The binder covered an arginine-rich surface of dTTP/UTP pyrophosphatase from the FCB group, where one face of a helix lay beside strands and loops. The binder was a nanobody, and both chains are numbered sequentially. All effects on binding described here came from structure prediction, as did the contacts, and none was measured.

Target sequence: MKKLILASASPRRSDLLRLLGLSFDVVPSHVSETLDRSIPPADYVREISGRKARAVAGRFNREIVIGADTVVVLDGDIMEKPGGADEAIHMLSRLSGKVHRVYTGLTLIDSGTGRALRDVAVTDVAMRPLTPEEIQLYVQSGEPMDKAGAYAVQGRAAAFVQSISGCFYNVVGLPISLFCSLLERLAGQSSLVYAAGHRED

Starting nanobody: EVQLVESGGGVVQPGGSLRLSCAASGFTLSNDEQYWYRQAAGIERELIASIYRHGAAEYVDSVKGRFTISRDNSENTMYLQMNSLRAEDTGLYYCATFYDDPDEEKFVWGQGTLVTVSS

In the starting design, which served as the first lead, binder E33, Y35, Y37 and F98 surrounded target R54. In CDR3, binder E105 and F107 made backbone hydrogen bonds with target A116 and G114, while binder D100 and E105 paired with target R118.

Trial 1 combined E33->A and F98->Y and was expected to reduce affinity sharply. No reliable pose emerged. Alanine could not keep the salt bridge from binder E33 to target R54, a plausible cost, though the two mutations were not separated.

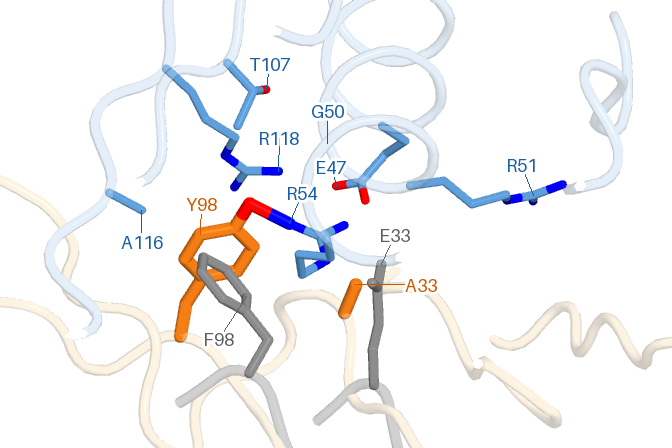
E33->A and F98->Y near target E47, R54 and R118, with old side chains gray, new ones orange and target residues blue. Each close-up shows one of several predicted models, with close polar atoms joined by dashes; a bond that most other predictions lack is treated as absent in the text.

In trial 2, E105->W with K106->L brought a large predicted loss of affinity. The nanobody could not be placed with confidence, perhaps because tryptophan removed the charge that had paired binder E105 with target R118.

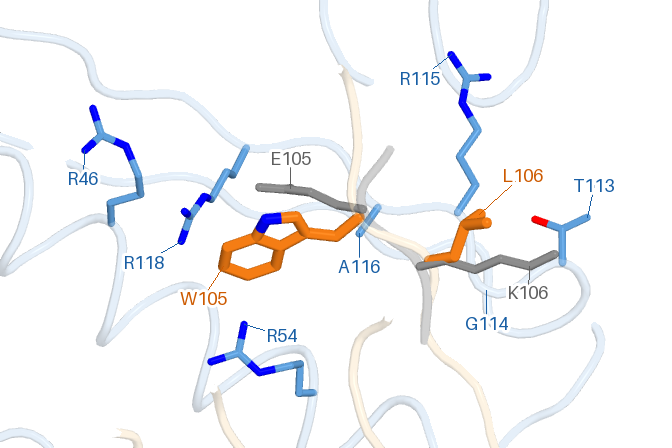
E105->W and K106->L beside target G114, A116 and R118.

Trial 3, Y52->F plus F98->W, was expected to reduce affinity greatly. Binder Y52 had rested against target R51, and F98 against target R54, A116 and R118. Tryptophan may have crowded the latter site, but the new pose was too uncertain to tell.

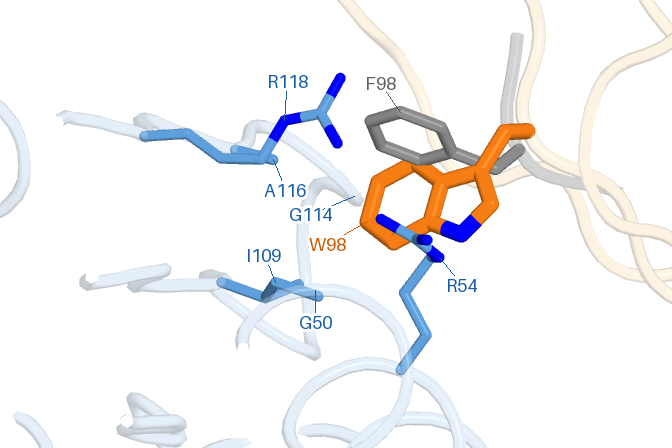
F98->W laid onto the earlier design's pose, near target R54, A116 and R118.

Trial 4 paired F98->Y with E105->K, and predicted affinity fell steeply. The complex had no dependable geometry. Lysine put a positive charge where an acid had faced target R118, so repulsion was a likely contributor.

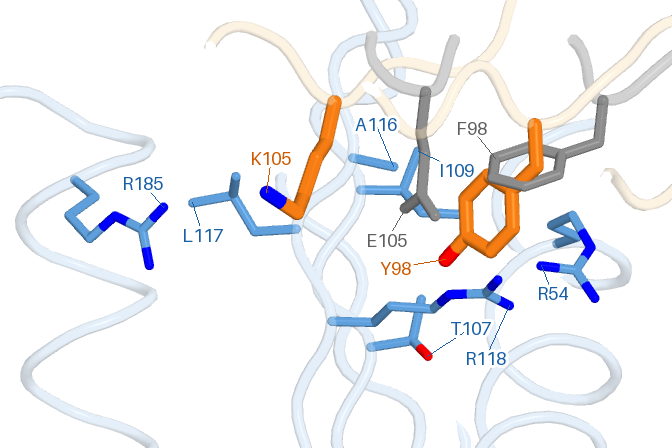
F98->Y and E105->K near target R54, A116 and R118.

Trial 5 introduced A56->T and K106->L, which were expected to enhance affinity, and both entered the current lead. Binder residue 56 made no lasting contact in either form, and leucine lay against target G114 as lysine had. The differences appeared nearby: binder F107 reached target A57 and binder W109 reached target G112, while F98 left target A116. Since leucine was accepted here, E105->W became the likelier culprit in trial 2.

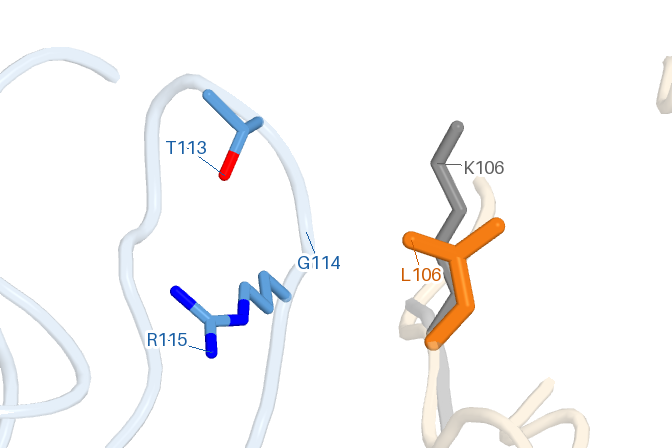
K106->L beside target T113, G114 and R115.

Trial 6 made E33->D, T56->S, F98->I and F107->W, a set expected to reduce affinity. Aspartate kept the salt bridge to target R54, but isoleucine did not reach target R118. Tryptophan gained target I109 while giving up A57 and G58, and binder W109 lost target G112. Poorer packing against the helix may have contributed.

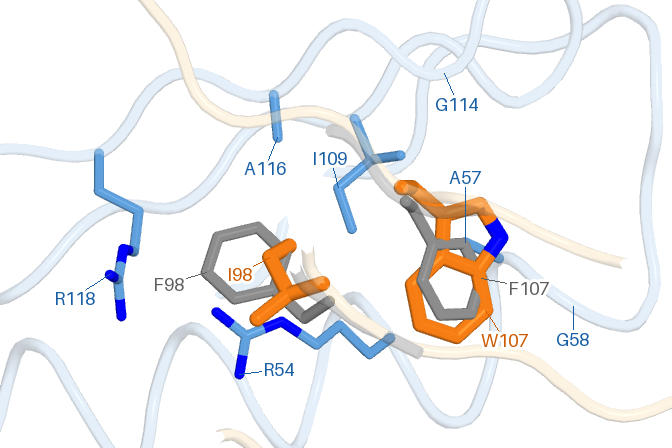
F107->W and F98->I among target R54, A57, G58 and I109.

With Y35->V, R53->G, F98->I and L106->I, trial 7 lowered predicted affinity. Valine lost both the hydrogen bond and the packing that binder Y35 had offered target R54, and binder E58 let go of target S32. Those losses apparently outweighed new contacts from binder E33 and E104 to target R54 and R115.

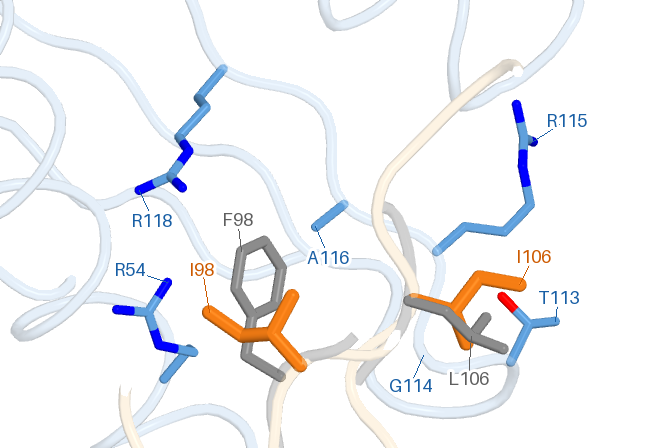
L106->I and F98->I near target R54, G114 and R118.

Trial 8, F98->Y with D100->M, was expected to leave affinity about unchanged and was not kept. Tyrosine still lay against target R54, but both positions lost target R118, suggesting that these two contacts were dispensable. In hindsight, E33->A and E105->K looked more suspect than F98->Y in trials 1 and 4.

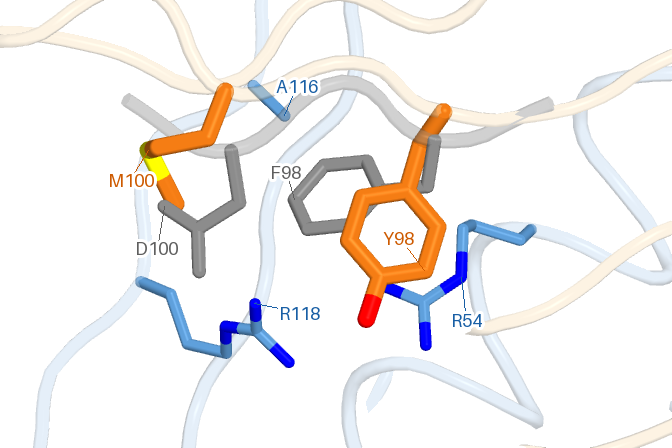
F98->Y and D100->M near target R54, A116 and R118.

Trial 9 combined Y52->W, E58->D, F98->Q and L106->G, with a large expected reduction in affinity. The old residues had touched target R51, S32, R54, R118 and G114, right across the site. Without a trustworthy new pose, the loss could not be traced to any one mutation.

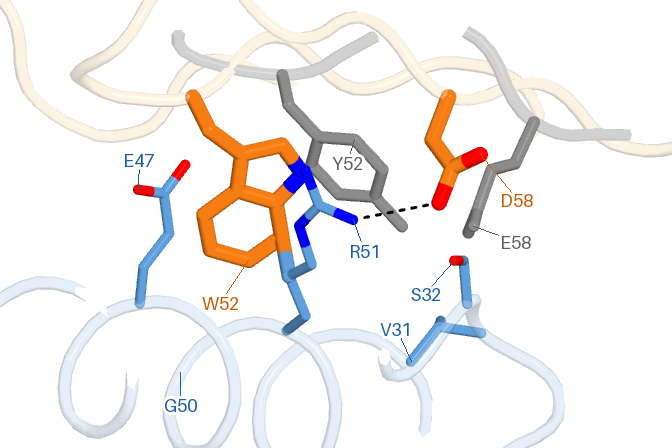
Y52->W and E58->D near target V31, S32 and R51.

In trial 10, D32->N and F98->V were expected to enhance affinity greatly, and both joined the current lead. Binder residue 32 had no stable target contact before or after. Valine stayed against target R54 but left R118, and binder E105 gained a salt bridge to target R54. Removing the ring may have let that charge pair form, although a contribution from D32->N could not be excluded.

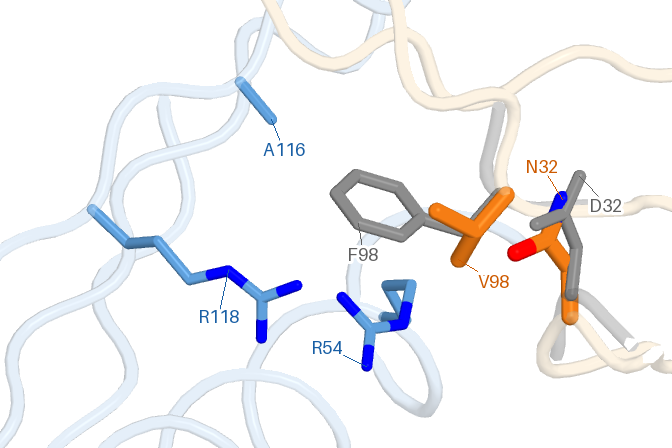
F98->V and D32->N with target R54, A116 and R118.

Trial 11 tested Y52->F and E58->S, and modelled affinity dropped markedly. Phenylalanine still met target R51, but serine only grazed target S32, whose backbone binder E58 had hydrogen-bonded. Binder Y35 also lost its hydrogen bond to target R54, and F107 its contact with target G58, suggesting a disturbance that spread to the center of the interface.

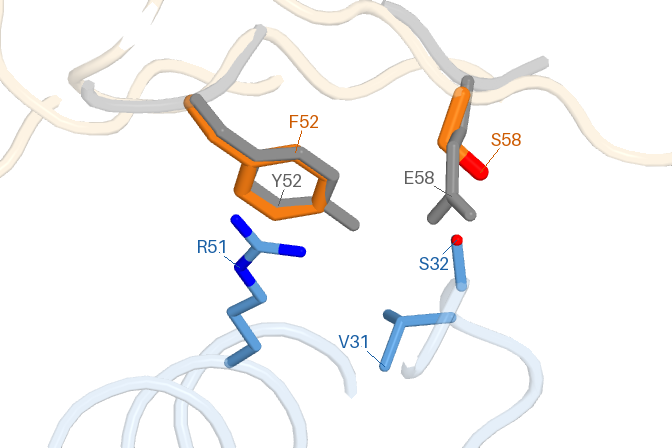
Y52->F and E58->S beside target V31, S32 and R51.

Trial 12, L106->N plus F107->H, was expected to reduce affinity severely. Binder L106 had lain against target R115, and F107 among target R54, A57, G58, I109 and G114. More polar side chains probably suited this packing poorly, though no reliable pose showed how.

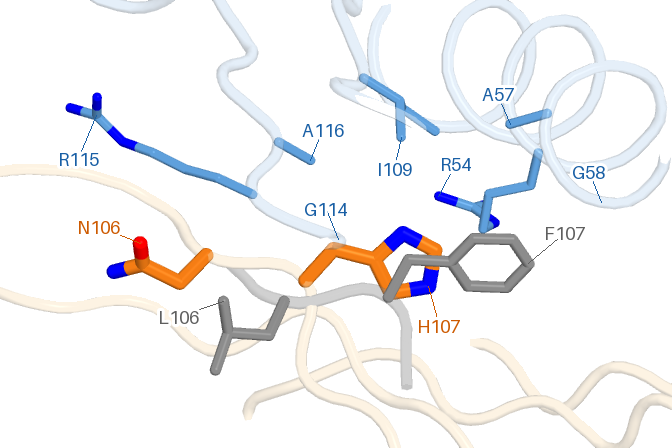
F107->H and L106->N near target A57, I109, G114 and R115.

Trial 13 brought Y52->I, H54->N, E105->V and F107->S, for a large predicted fall in affinity. The binding geometry was unresolved. Valine could not supply the salt bridges to target R54 and R118, and serine lacked the ring of binder F107, so two likely anchors went at once.

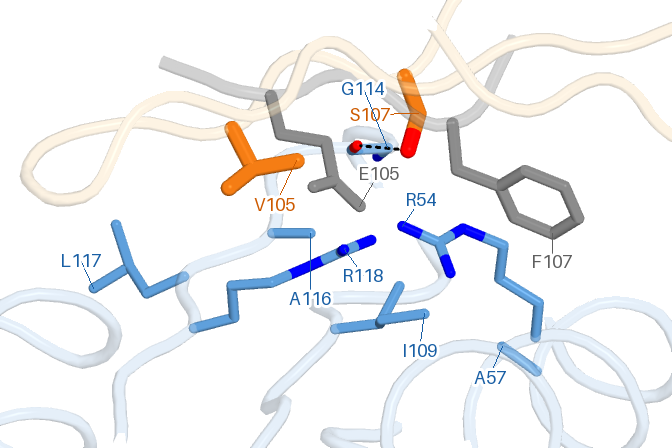
E105->V and F107->S near target R54, I109 and R118.

For trial 14, E105->Q and F107->L were expected to reduce affinity substantially. Both backbone hydrogen bonds survived, but glutamine replaced two salt bridges with a hydrogen bond to target R54 and packing against R118. Leucine touched only target G114, and binder Y37 and R45 lost target R59. Backbone pairing alone seemed insufficient.

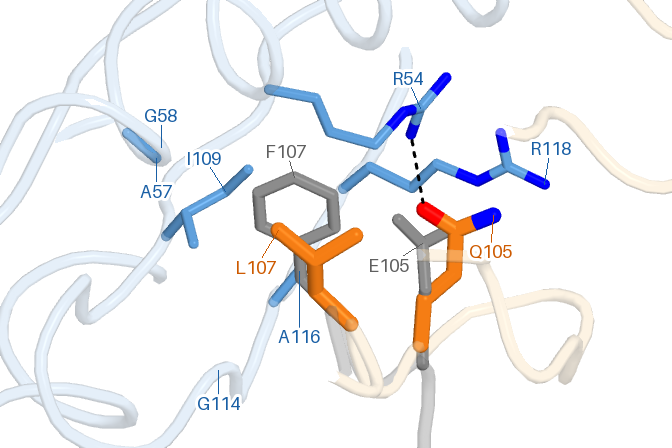
E105->Q and F107->L among target R54, G114, A116 and R118.

Trial 15 made E33->D, Q34->A, H54->G and D100->E. The four were expected to enhance affinity and passed into the current lead. Binder D33 bridged to target R51 as well as R54, though it remained near the like charge of target E47. Binder E100 paired with target R118, which the shorter D100 had by then stopped contacting steadily. Binder residues 34 and 54 made no lasting contact, so the added charge pairs offered the simplest explanation, without isolating either.

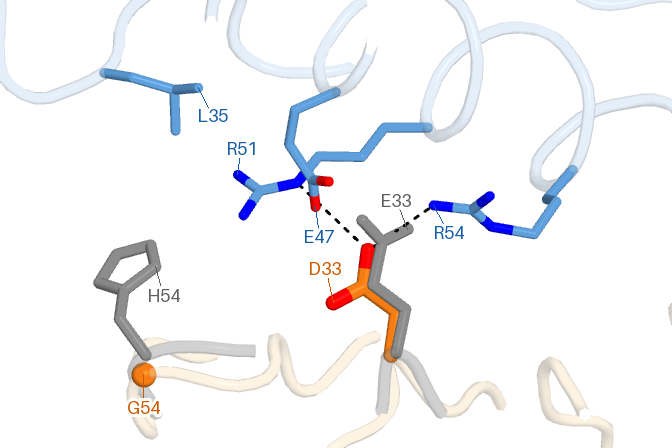
E33->D and H54->G with target E47, R51 and R54.

In trial 16, P102->V with E105->Q reduced predicted affinity. Neither residue at binder position 102 held a target contact, while glutamine again forfeited the salt bridges to target R54 and R118. With binder F107 intact this time, the result pointed more directly to the charge at 105.

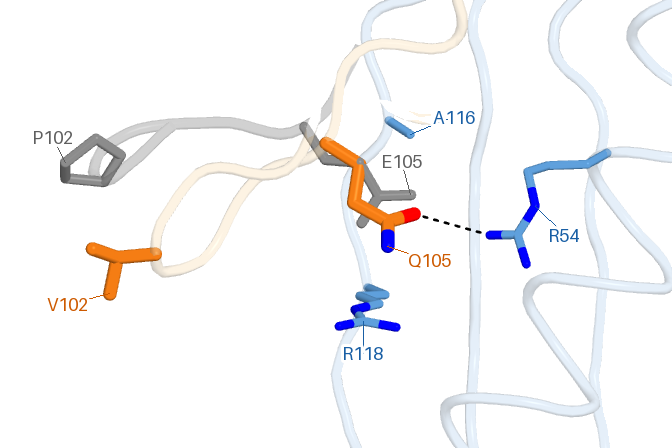
E105->Q and P102->V with target R54, A116 and R118.

Trial 17 paired E58->L with E100->V and was expected to make little difference to affinity, so the current lead stood. Leucine moved from target S32 to V31, while binder Y52 took over the hydrogen bond to the target S32 backbone, possibly compensating. Valine gave up the bridge to target R118 with no evident net cost.

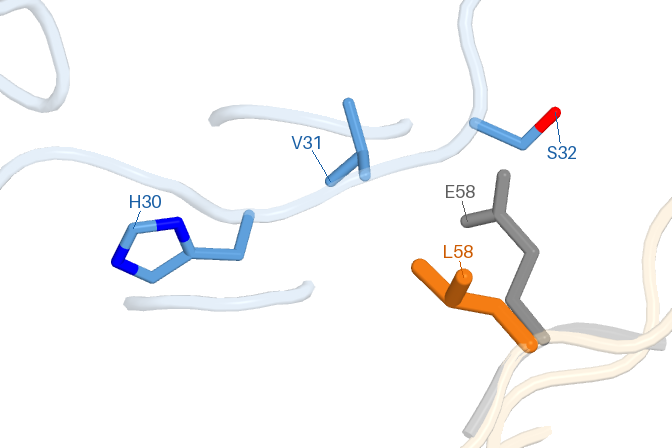
E58->L beside target H30, V31 and S32.

The best design came from trial 15 and was expected to bind far more strongly than the start. It carried D32->N, E33->D, Q34->A, H54->G, A56->T, F98->V, D100->E and K106->L.

Final nanobody: EVQLVESGGGVVQPGGSLRLSCAASGFTLSNNDAYWYRQAAGIERELIASIYRGGTAEYVDSVKGRFTISRDNSENTMYLQMNSLRAEDTGLYYCATVYEDPDEELFVWGQGTLVTVSS

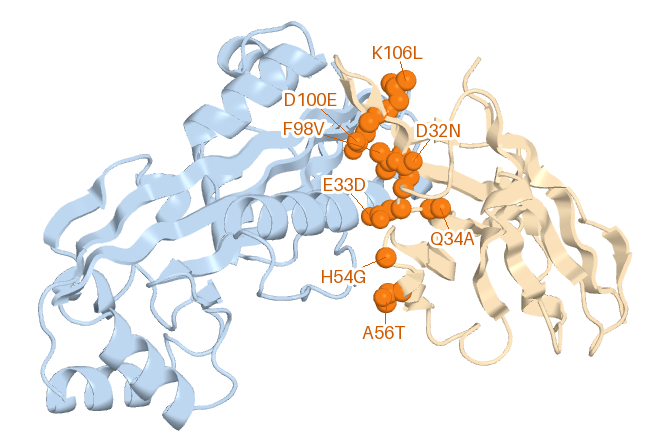
The final complex, with the target pale blue, the binder pale orange and side chains that differ from the start as orange spheres.

Overall, the predictions favored a binder that met this target's arginines with acids: glutamate at 105 for target R54 and R118, and aspartate at 33 for target R51 and R54. An acid at binder position 100 appeared optional. They favored phenylalanine at binder position 107, spanning the target's helix and strand, with leucine beside it at 106, and both Y35 and a compact valine at 98 against target R54. At the edge, they favored binder Y52 against target R51 and a hydrogen bond to the target S32 backbone, supplied by binder E58 or Y52. The changes to avoid, all judged from combined mutations, were neutralizing or reversing binder E105, replacing F107 or Y35, removing the acid at 33, and shortening E58 while also taking the hydroxyl from Y52.